# Fitting a minibinder to a DUF2267 protein

The surface covered by this binder is a largely helical patch of a DUF2267 domain-containing protein from a Bacteroidota bacterium. Nonpolar side chains lie among polar and charged ones, next to a loop carrying aspartates and a tryptophan. The binder has 65 residues in three helices and meets the patch mainly with the first and third.

Target sequence: MQAFSSKPLTMINAFEKHCQEANRFIKNLAMQLGTPDDTDHAVRVLRCVFIALRRTLIPDESLHIISQLPLVLKGIYVDGWDINEPLCEAQTFDEFLFDIRNNTETSAGSDFANDELARKKITVIFNALKEFVSEGELDHVRDDLPKEIAELV

Starting binder: SLIVFLLAFFAEAEDDEEAEEEYEDVMEFLEEAAEGADPEERKRIKNAMDVAKAIYEHLRRQRRQ

Modelled complex:
């Protein structure tokens, strides 16, 4: 299995550097979410919104987003992805929020329990993506999302 | 997890020759991992293989532009 012998050191060095970059991003995200000391919550919110996105966007749009994300965020996006599942048919914000609460992570019912706060959290995640994802790609994402969700991007 | 890291690392490939080699290596690793896996882990590995194929096809389409 020659793949294993040629990759370990390079992957370890790249992983450590990307982890440091991701930690800075997550710490900033926690501050934007209003809980600067709760980075675990920031990761959970980011993860849930990423899952809802990949469940809503056509796969090609998800792959375009992934190509622009730094390594650790690519991992958060793809982890556990069944790319062959039919897309979620949410059209309204309330339907999108229902999908987050029920089809992303076990903690989502608690983390997104308040509708107004949940809307703010989702908006924070979408704004944070602008650091990595080009405006041209975000235009494509908005075109692929239902109008009420696209308005938050 | 090592599978998620390998998918993310493969997704960063930019060169056609490297992408093809990395794809073959990732798929070979995943096939071997599936041989020892229980049913739940085999499903996760199958999903990862499908994602790897989609990434590979996406990278090839971009290179033709």
């Amino acid at each position: 299995m020659q793949a294993f012998s040629s990759k370990p050191l390079t992957m370890i060095n790249a992983f450590e550097k990307h982890c440091q970059e991701a930690n800075r991003f997550i710490k900033n995200l926690a501050m934007q979410l209003g809980t600067p000391d709760d980075t675990d919550h920031a990761v959970r919110v980011l993860r849930c919104v990423f899952i809802a996105l990949r469940r809503t966007l056509i796969p090609d749009e998800s792959l375009h987003i992934i190509s622009q994300l730094p390594l650790v965020l690519k991992g958060i996006y793809v982890d556990g992805w069944d790319i062959n599942e039919p897309l979620c048919e949410a059209q309204t914000f309330d339907e999108f929020l229902f999908d987050i609460r029920n089809n992303t992570e076990t903690s989502a019912g608690s983390d997104f329990a308040n509708d107004e706060l949940a809307r703010k959290k989702i908006t924070v995640i979408f704004n944070a993506l602008k650091e990595f994802v080009s405006e041209g790609e975000l235009d494509h994402v908005r075109d692929d999302l239902p109008k009420e969700i696209a308005e938050l991007v | 997890s090592l599978i998620v890291f390998l998918l993310a690392f493969f997704a960063e490939a930019e060169d056609d020759e490297e992408a093809e080699e990395e794809y073959e290596d990732v798929m070979e690793f995943l096939e071997e991992a599936a041989e020892g896996a229980d049913p739940e882990e085999r499903k996760r590995i199958k999903n990862a293989m499908d994602v790897a194929k989609a990434i590979y096809e996406h990278l090839r389409r971009q290179r033709r532009q």

All structures and outcomes here are computed, and none has been confirmed by experiment. Each candidate is built from the current lead, the best design so far, and compared with it. Substitutions are always in the binder, and they carry forward only when a candidate takes the lead.

## The contact faces of helices 1 and 3

Candidate 1 has tyrosine in place of Phe5, which rests against target Phe15 and Leu71, and valine in place of His58, which meets target Leu63 and His64. The result is a large predicted loss. The binder cannot be placed reliably, so the cause is uncertain: a hydroxyl may suit the nonpolar site poorly, or valine may be too short to replace a ring.

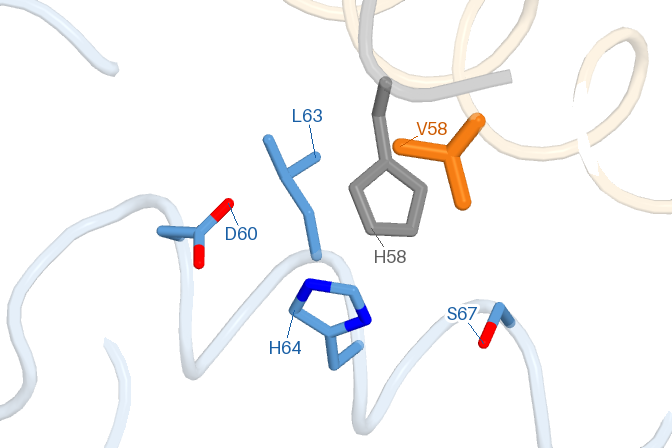
Valine (new, orange) in place of His58 (old, gray), with target Asp60, Leu63, His64 and Ser67 in blue. Only one of the repeated predictions is pictured each time, with dashes for its possible hydrogen bonds; the text counts only contacts that most of the models share.

Candidate 2 puts methionine in place of Glu32, a helix 2 residue with no lasting target contact, and phenylalanine in place of Val51, which nestles among target Val78, Trp81 and Ile83. Predicted binding is greatly reduced. No dependable arrangement emerges, perhaps because the ring overfills the space that valine occupies.

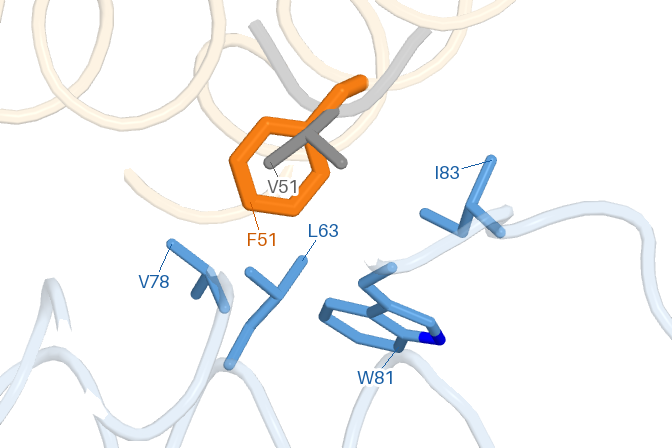
Phenylalanine in place of Val51, with target Leu63, Val78, Trp81 and Ile83.

Candidate 3 carries threonine in place of Val4, which lies against target Gly75 and Asp79, and phenylalanine in place of His58, the neighbor of target Leu63 and His64. The modelled interaction gets stronger, and this becomes the current lead. Threonine, similar to valine in shape, keeps the old contacts and adds a hydrogen bond to target Asp79. Phenylalanine retains histidine's partners and also reaches target Ser67. Either the new bond or the more hydrophobic ring could account for the gain.

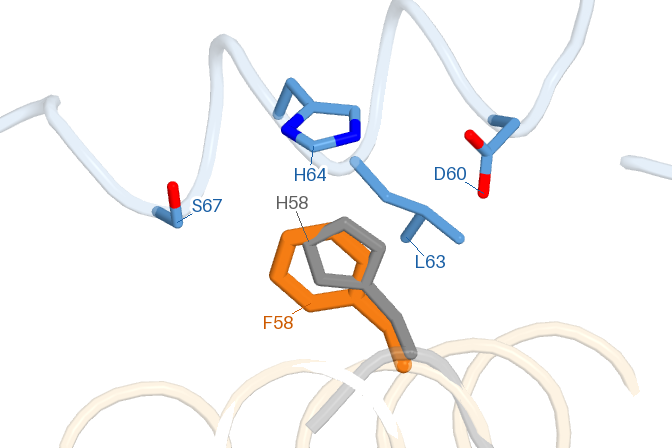
Phenylalanine in place of His58, with target Asp60, Leu63, His64 and Ser67.

Candidate 4 has alanine in place of Phe9, which touches target Met11, Phe15 and Leu71, and asparagine in place of Asp50, which hydrogen-bonds to target Asn84. Predicted binding is improved, so both substitutions join Thr4 and Phe58 in the current lead. Ala9 only grazes target Leu71, and Asn50 only grazes target Ile83 and Asn84. These thinner contacts do not explain the gain. Removing the ring might relieve crowding, or removing a negative charge might help beside the acidic target loop.

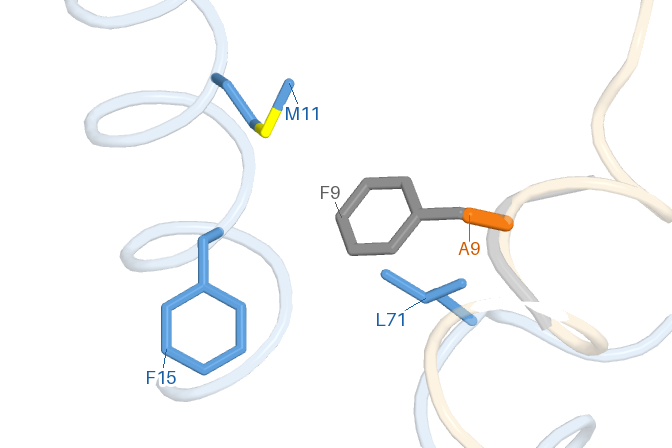
Alanine in place of Phe9, with target Met11, Phe15 and Leu71.

## The acidic loop and the interface rim

Candidate 5 puts valine in place of Ala8, which faces target Leu71 and Lys74 from helix 1, and arginine in place of Asn47, which meets target Asp82 from helix 3. The pair is expected to reduce affinity. Val8 keeps alanine's partners, Arg47 forms a salt bridge with target Asp82, and binder Ala54 settles against target Leu63, but binder Glu12 loses its packing against target Lys74. The branched valine may hinder the close approach of helix 1.

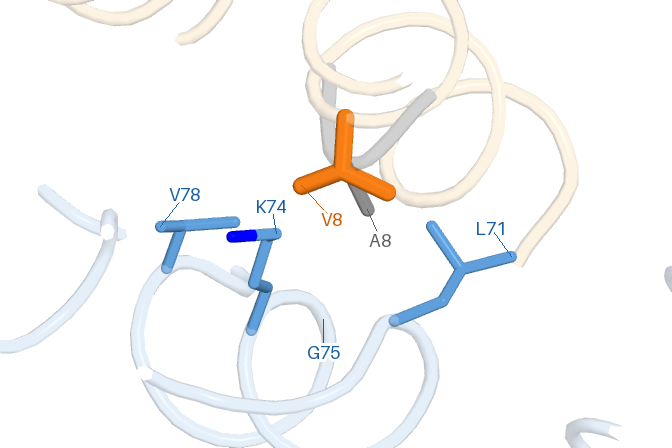
Valine in place of Ala8, with target Leu71, Lys74, Gly75 and Val78.

Candidate 6 combines glycine in place of Pro39, which has no regular target partner, with arginine in place of Asn47, beside target Asp82. The modelled interaction gets much weaker. The salt bridge forms again, but the binder shifts. Its Ile3 and Val51 now meet target Val78 and its Leu7 meets target Lys74, while Thr4 loses target Gly75 and Asp79, hydrogen bond included. A flexible glycine early in helix 3 might contribute to the movement.

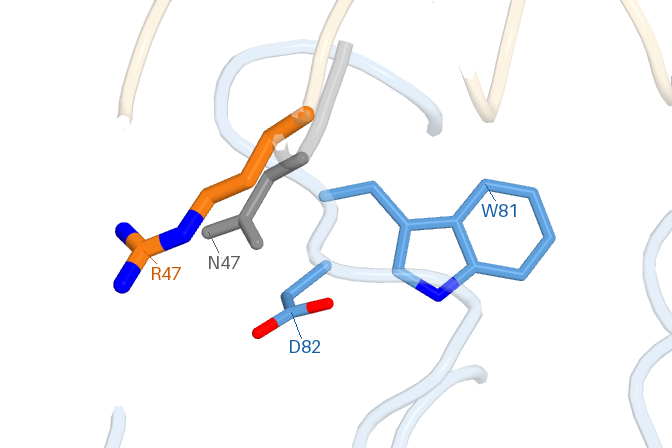
Arginine in place of Asn47, with target Trp81 and Asp82.

Candidate 7 has leucine in place of Glu41, which makes no persistent target contact, and methionine in place of Gln62, which just brushes target His64. A large predicted loss follows. Neither new side chain engages the target any further, and target Val78 exchanges binder Leu7 for binder Val51. Such modest changes leave the size of the loss unexplained.

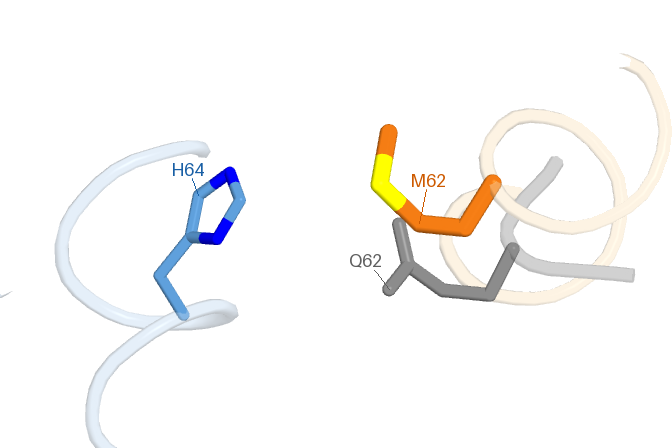
Methionine in place of Gln62, with target His64.

Candidate 8 pairs arginine in place of Asn47, next to target Asp82, with leucine in place of Ile55, which lightly touches target Leu63. Predicted binding is sharply reduced. Yet Arg47 bridges to target Asp82 and Leu55 sits more fully against target Leu63. The contacts offer no reason for the loss, a reminder that added contacts need not improve a design.

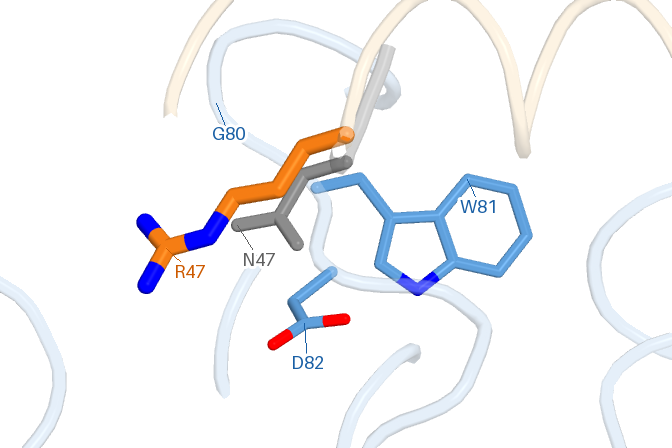
Arginine in place of Asn47, with target Gly80, Trp81 and Asp82.

## The middle of the interface and its flanks

Candidate 9 puts isoleucine in place of Val51, which in the current lead rests on target Trp81 and Ile83, and tryptophan in place of Ala54, which skims target Leu63 and Ile83. This is predicted to diminish binding severely. The complex has no well-defined geometry. Enlarging side chains a helical turn apart may leave too little room for helix 3 to lie against the target.

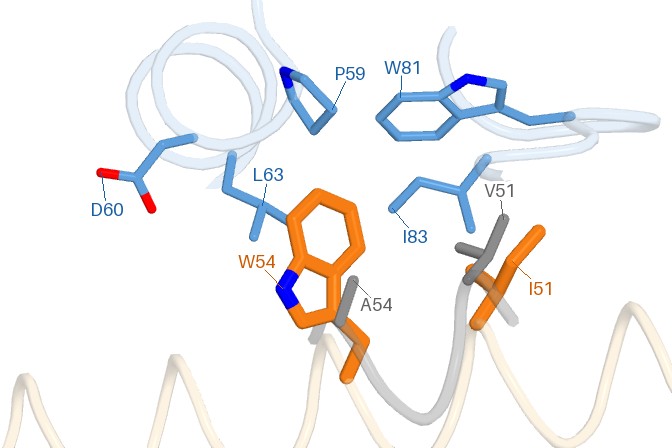
Tryptophan in place of Ala54 and isoleucine in place of Val51, with target Pro59, Asp60, Leu63, Trp81 and Ile83.

Candidate 10 carries methionine in place of Phe5, the partner of target Phe15, and arginine in place of Asn47, the partner of target Asp82. The predicted loss is large. Arg47 makes its salt bridge, while Met5 lies against target Leu71 instead of Phe15. Giving up the contact between aromatic rings is a plausible cost.

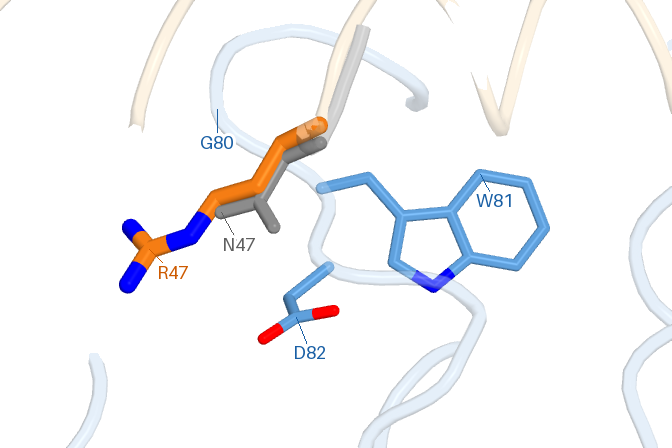
Arginine in place of Asn47, beside target Gly80, Trp81 and Asp82.

Candidate 11 has leucine in place of Ala19, which lacks a steady target partner on helix 2, and arginine in place of Asn47, which touches target Asp82. The modelled interaction gets far weaker. The binder moves, Arg47 pairs with target Asp79 instead, and binder Ala11 leaves target Lys74. With several aspartates within reach, the long arginine may do little to specify one placement.

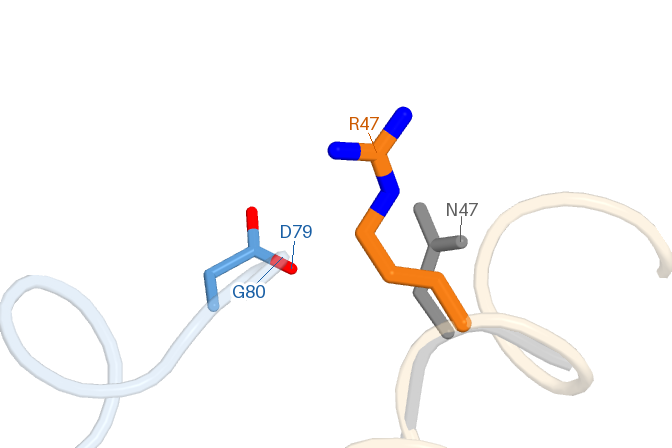
Arginine in place of Asn47, with target Asp79 and Gly80 and the old binder overlaid on the new placement.

Candidate 12 joins valine in place of Ala8, which contacts target Leu71 and Lys74, to glutamine in place of Arg64, which has no consistent target contact. Predicted binding is reduced. Val8 keeps target Leu71, but both it and binder Ala11 lose target Lys74. As in candidate 5, valine here accompanies poorer packing around that lysine, suggesting that alanine fits better.

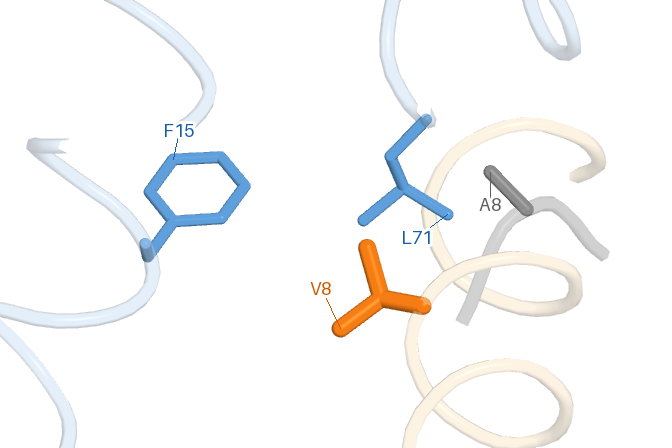
Valine in place of Ala8, with target Phe15 and Leu71 and the old binder overlaid on the new placement.

Candidate 13 puts asparagine in place of Ser1, which brushes target Asp79 at the binder's tip, and arginine in place of Asn47, adjacent to target Asp82. Together they are expected to reduce affinity greatly. Asn1 stays marginal, the salt bridge to target Asp82 appears, and binder Ala11 loses target Lys74. Arg47 has now accompanied losses with varied partners, which casts suspicion on it without isolating its effect.

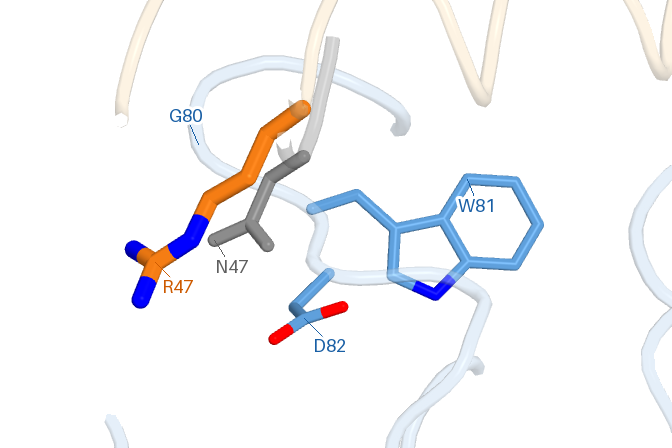
Arginine in place of Asn47, near target Gly80, Trp81 and Asp82.

## Packing along the target's helices

Candidate 14 has valine in place of Ile55, in slight contact with target Leu63, and asparagine in place of Phe58, which spans target Leu63, His64 and Ser67. Predicted binding is much reduced. Val55 remains peripheral and Asn58 holds only target Leu63. The binder shifts, bringing its Ile3 and Val51 onto target Val78 and its Ala54 onto target Leu63, while its Thr4 and Leu7 lose target Asp79 and Val78, respectively. The broad ring probably helps keep the binder seated.

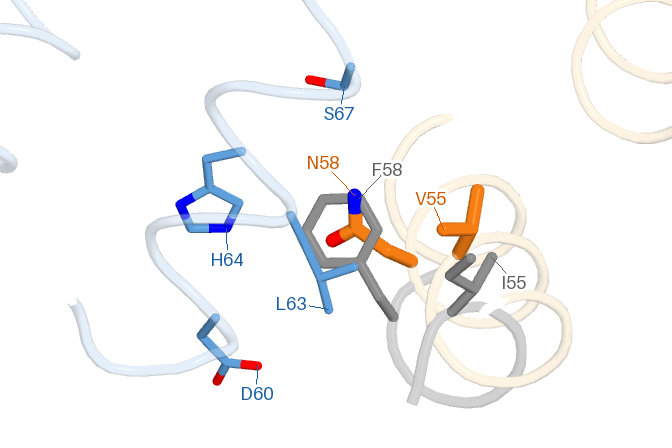
Asparagine in place of Phe58 and valine in place of Ile55, with target Asp60, Leu63, His64 and Ser67.

Candidate 15 carries leucine in place of Phe5, which leans on target Phe15, and phenylalanine in place of Leu7, which leans on target Val78. The outcome is a large predicted loss. Neither new residue stays in touch with the target. Binder Thr4 also loses its hydrogen bond, and binder Ala8 and Ala11 lose target Lys74. Composition is unchanged, so the position of each shape along helix 1 appears to matter.

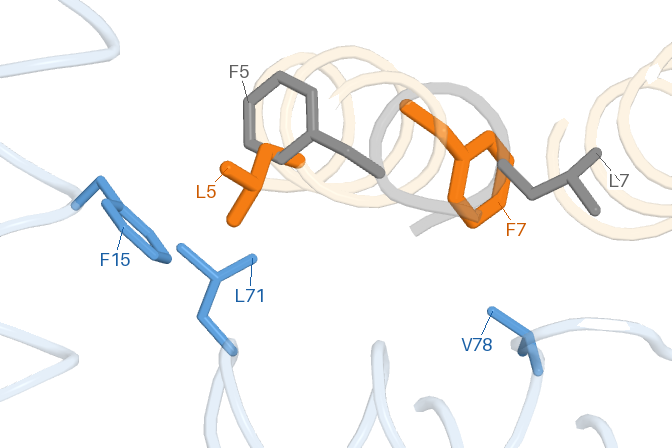
Phenylalanine in place of Leu7 and leucine in place of Phe5, with target Phe15, Leu71 and Val78.

Candidate 16 restores two starting residues: valine in place of Thr4, which meets target Gly75 and hydrogen-bonds to target Asp79, and aspartate in place of Asn50, which skims target Ile83 and Asn84. The modelled interaction gets much weaker. Asp50 regains its hydrogen bond to target Asn84, but the binder moves and Val4 has no lasting contact. Binder Val51 and Ala54 pick up target Val78 and Leu63, while binder Leu7 and Ala11 release target Val78 and Lys74. The missing hydroxyl, the returning negative charge or both may be responsible.

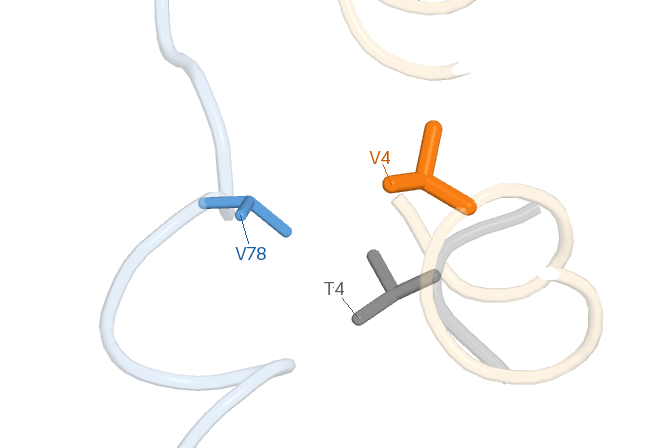
Valine in place of Thr4, with target Val78 and the old binder overlaid on the new placement.

Candidate 17 puts methionine in place of Phe5, against target Phe15, and valine in place of Phe58, against target Leu63, His64 and Ser67. The pair is predicted to diminish binding greatly. No reliable placement is found, possibly because both contact helices lose an aromatic support at once.

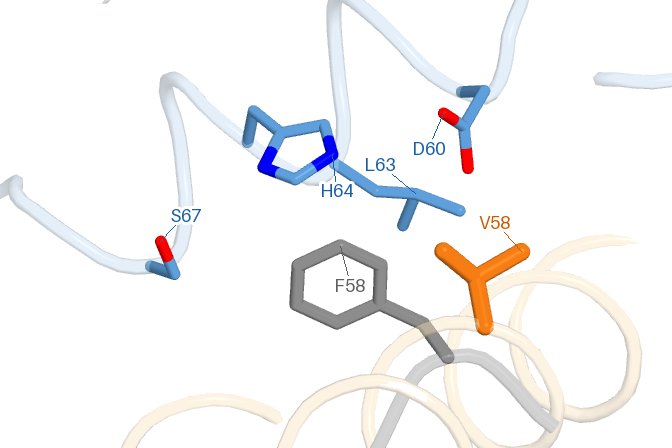
Valine in place of Phe58, overlaid on the earlier design's placement, with target Asp60, Leu63, His64 and Ser67.

Candidate 18 has tyrosine in place of Ala8, close against target Leu71 and Lys74, and methionine in place of Val51, on target Trp81 and Ile83. Predicted binding is heavily reduced, and the binder's position becomes uncertain. Crowding is a reasonable inference, since every larger side chain tried at either site accompanies a loss.

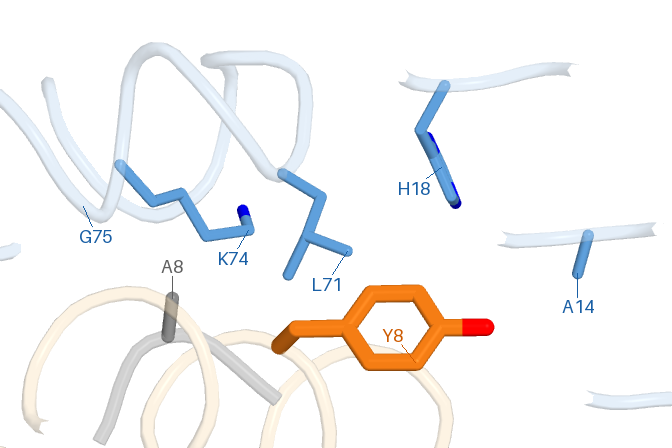
Tyrosine in place of Ala8, overlaid on the earlier design's placement, with target Ala14, His18, Leu71, Lys74 and Gly75.

Candidate 19 combines threonine in place of Phe58, which covers target Leu63, His64 and Ser67, with asparagine in place of Gln62, at the edge of target His64. It brings a large predicted loss. There is no trustworthy arrangement to inspect, but threonine, like valine and asparagine at position 58, probably covers too little of this surface.

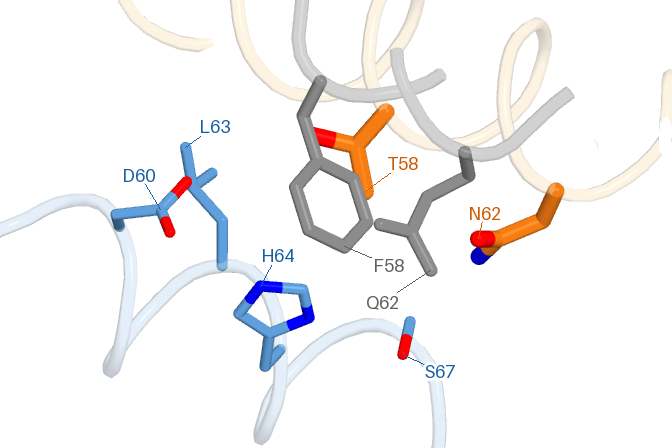
Threonine in place of Phe58 and asparagine in place of Gln62, overlaid on the earlier design's placement, with target Asp60, Leu63, His64 and Ser67.

## The whole interface

The best design overall is candidate 4, which differs from the start by Thr4, Ala9, Asn50 and Phe58. Its predicted binding is improved over the starting binder's, and its interface is modelled with confidence.

Final binder: SLITFLLAAFAEAEDDEEAEEEYEDVMEFLEEAAEGADPEERKRIKNAMNVAKAIYEFLRRQRRQ

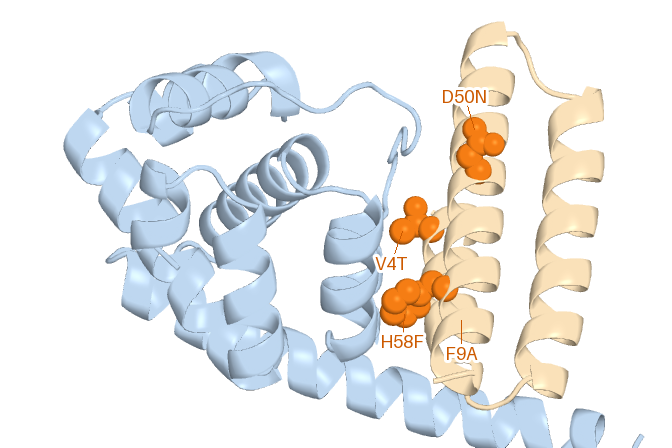
The final complex, with the target pale blue, the binder pale orange and side chains that differ from the start as orange spheres.

On binder helix 1, the predictions favor a small hydrogen-bond donor at position 4 for target Asp79, phenylalanine at 5 for target Phe15, and leucine at 7 for target Val78. Alanine at 8 lies close to target Leu71 and Lys74. Binder Ala11 also meets that lysine and binder Glu12 forms a salt bridge with it, though neither is varied here.

On binder helix 3, they favor a compact valine at 51 against target Trp81 and Ile83, and a nonpolar ring at 58 across target Leu63, His64 and Ser67. Neutral asparagines at 47 and 50 border the acidic loop, and the unvaried binder Arg61 pairs with target Asp60.

Because the substitutions come in pairs, these preferences for single positions remain inferences. The predictions argue against extra bulk at binder positions 8, 51 and 54, short side chains at 58, replacing Phe5, and arginine at 47, however attractive its salt bridge looks.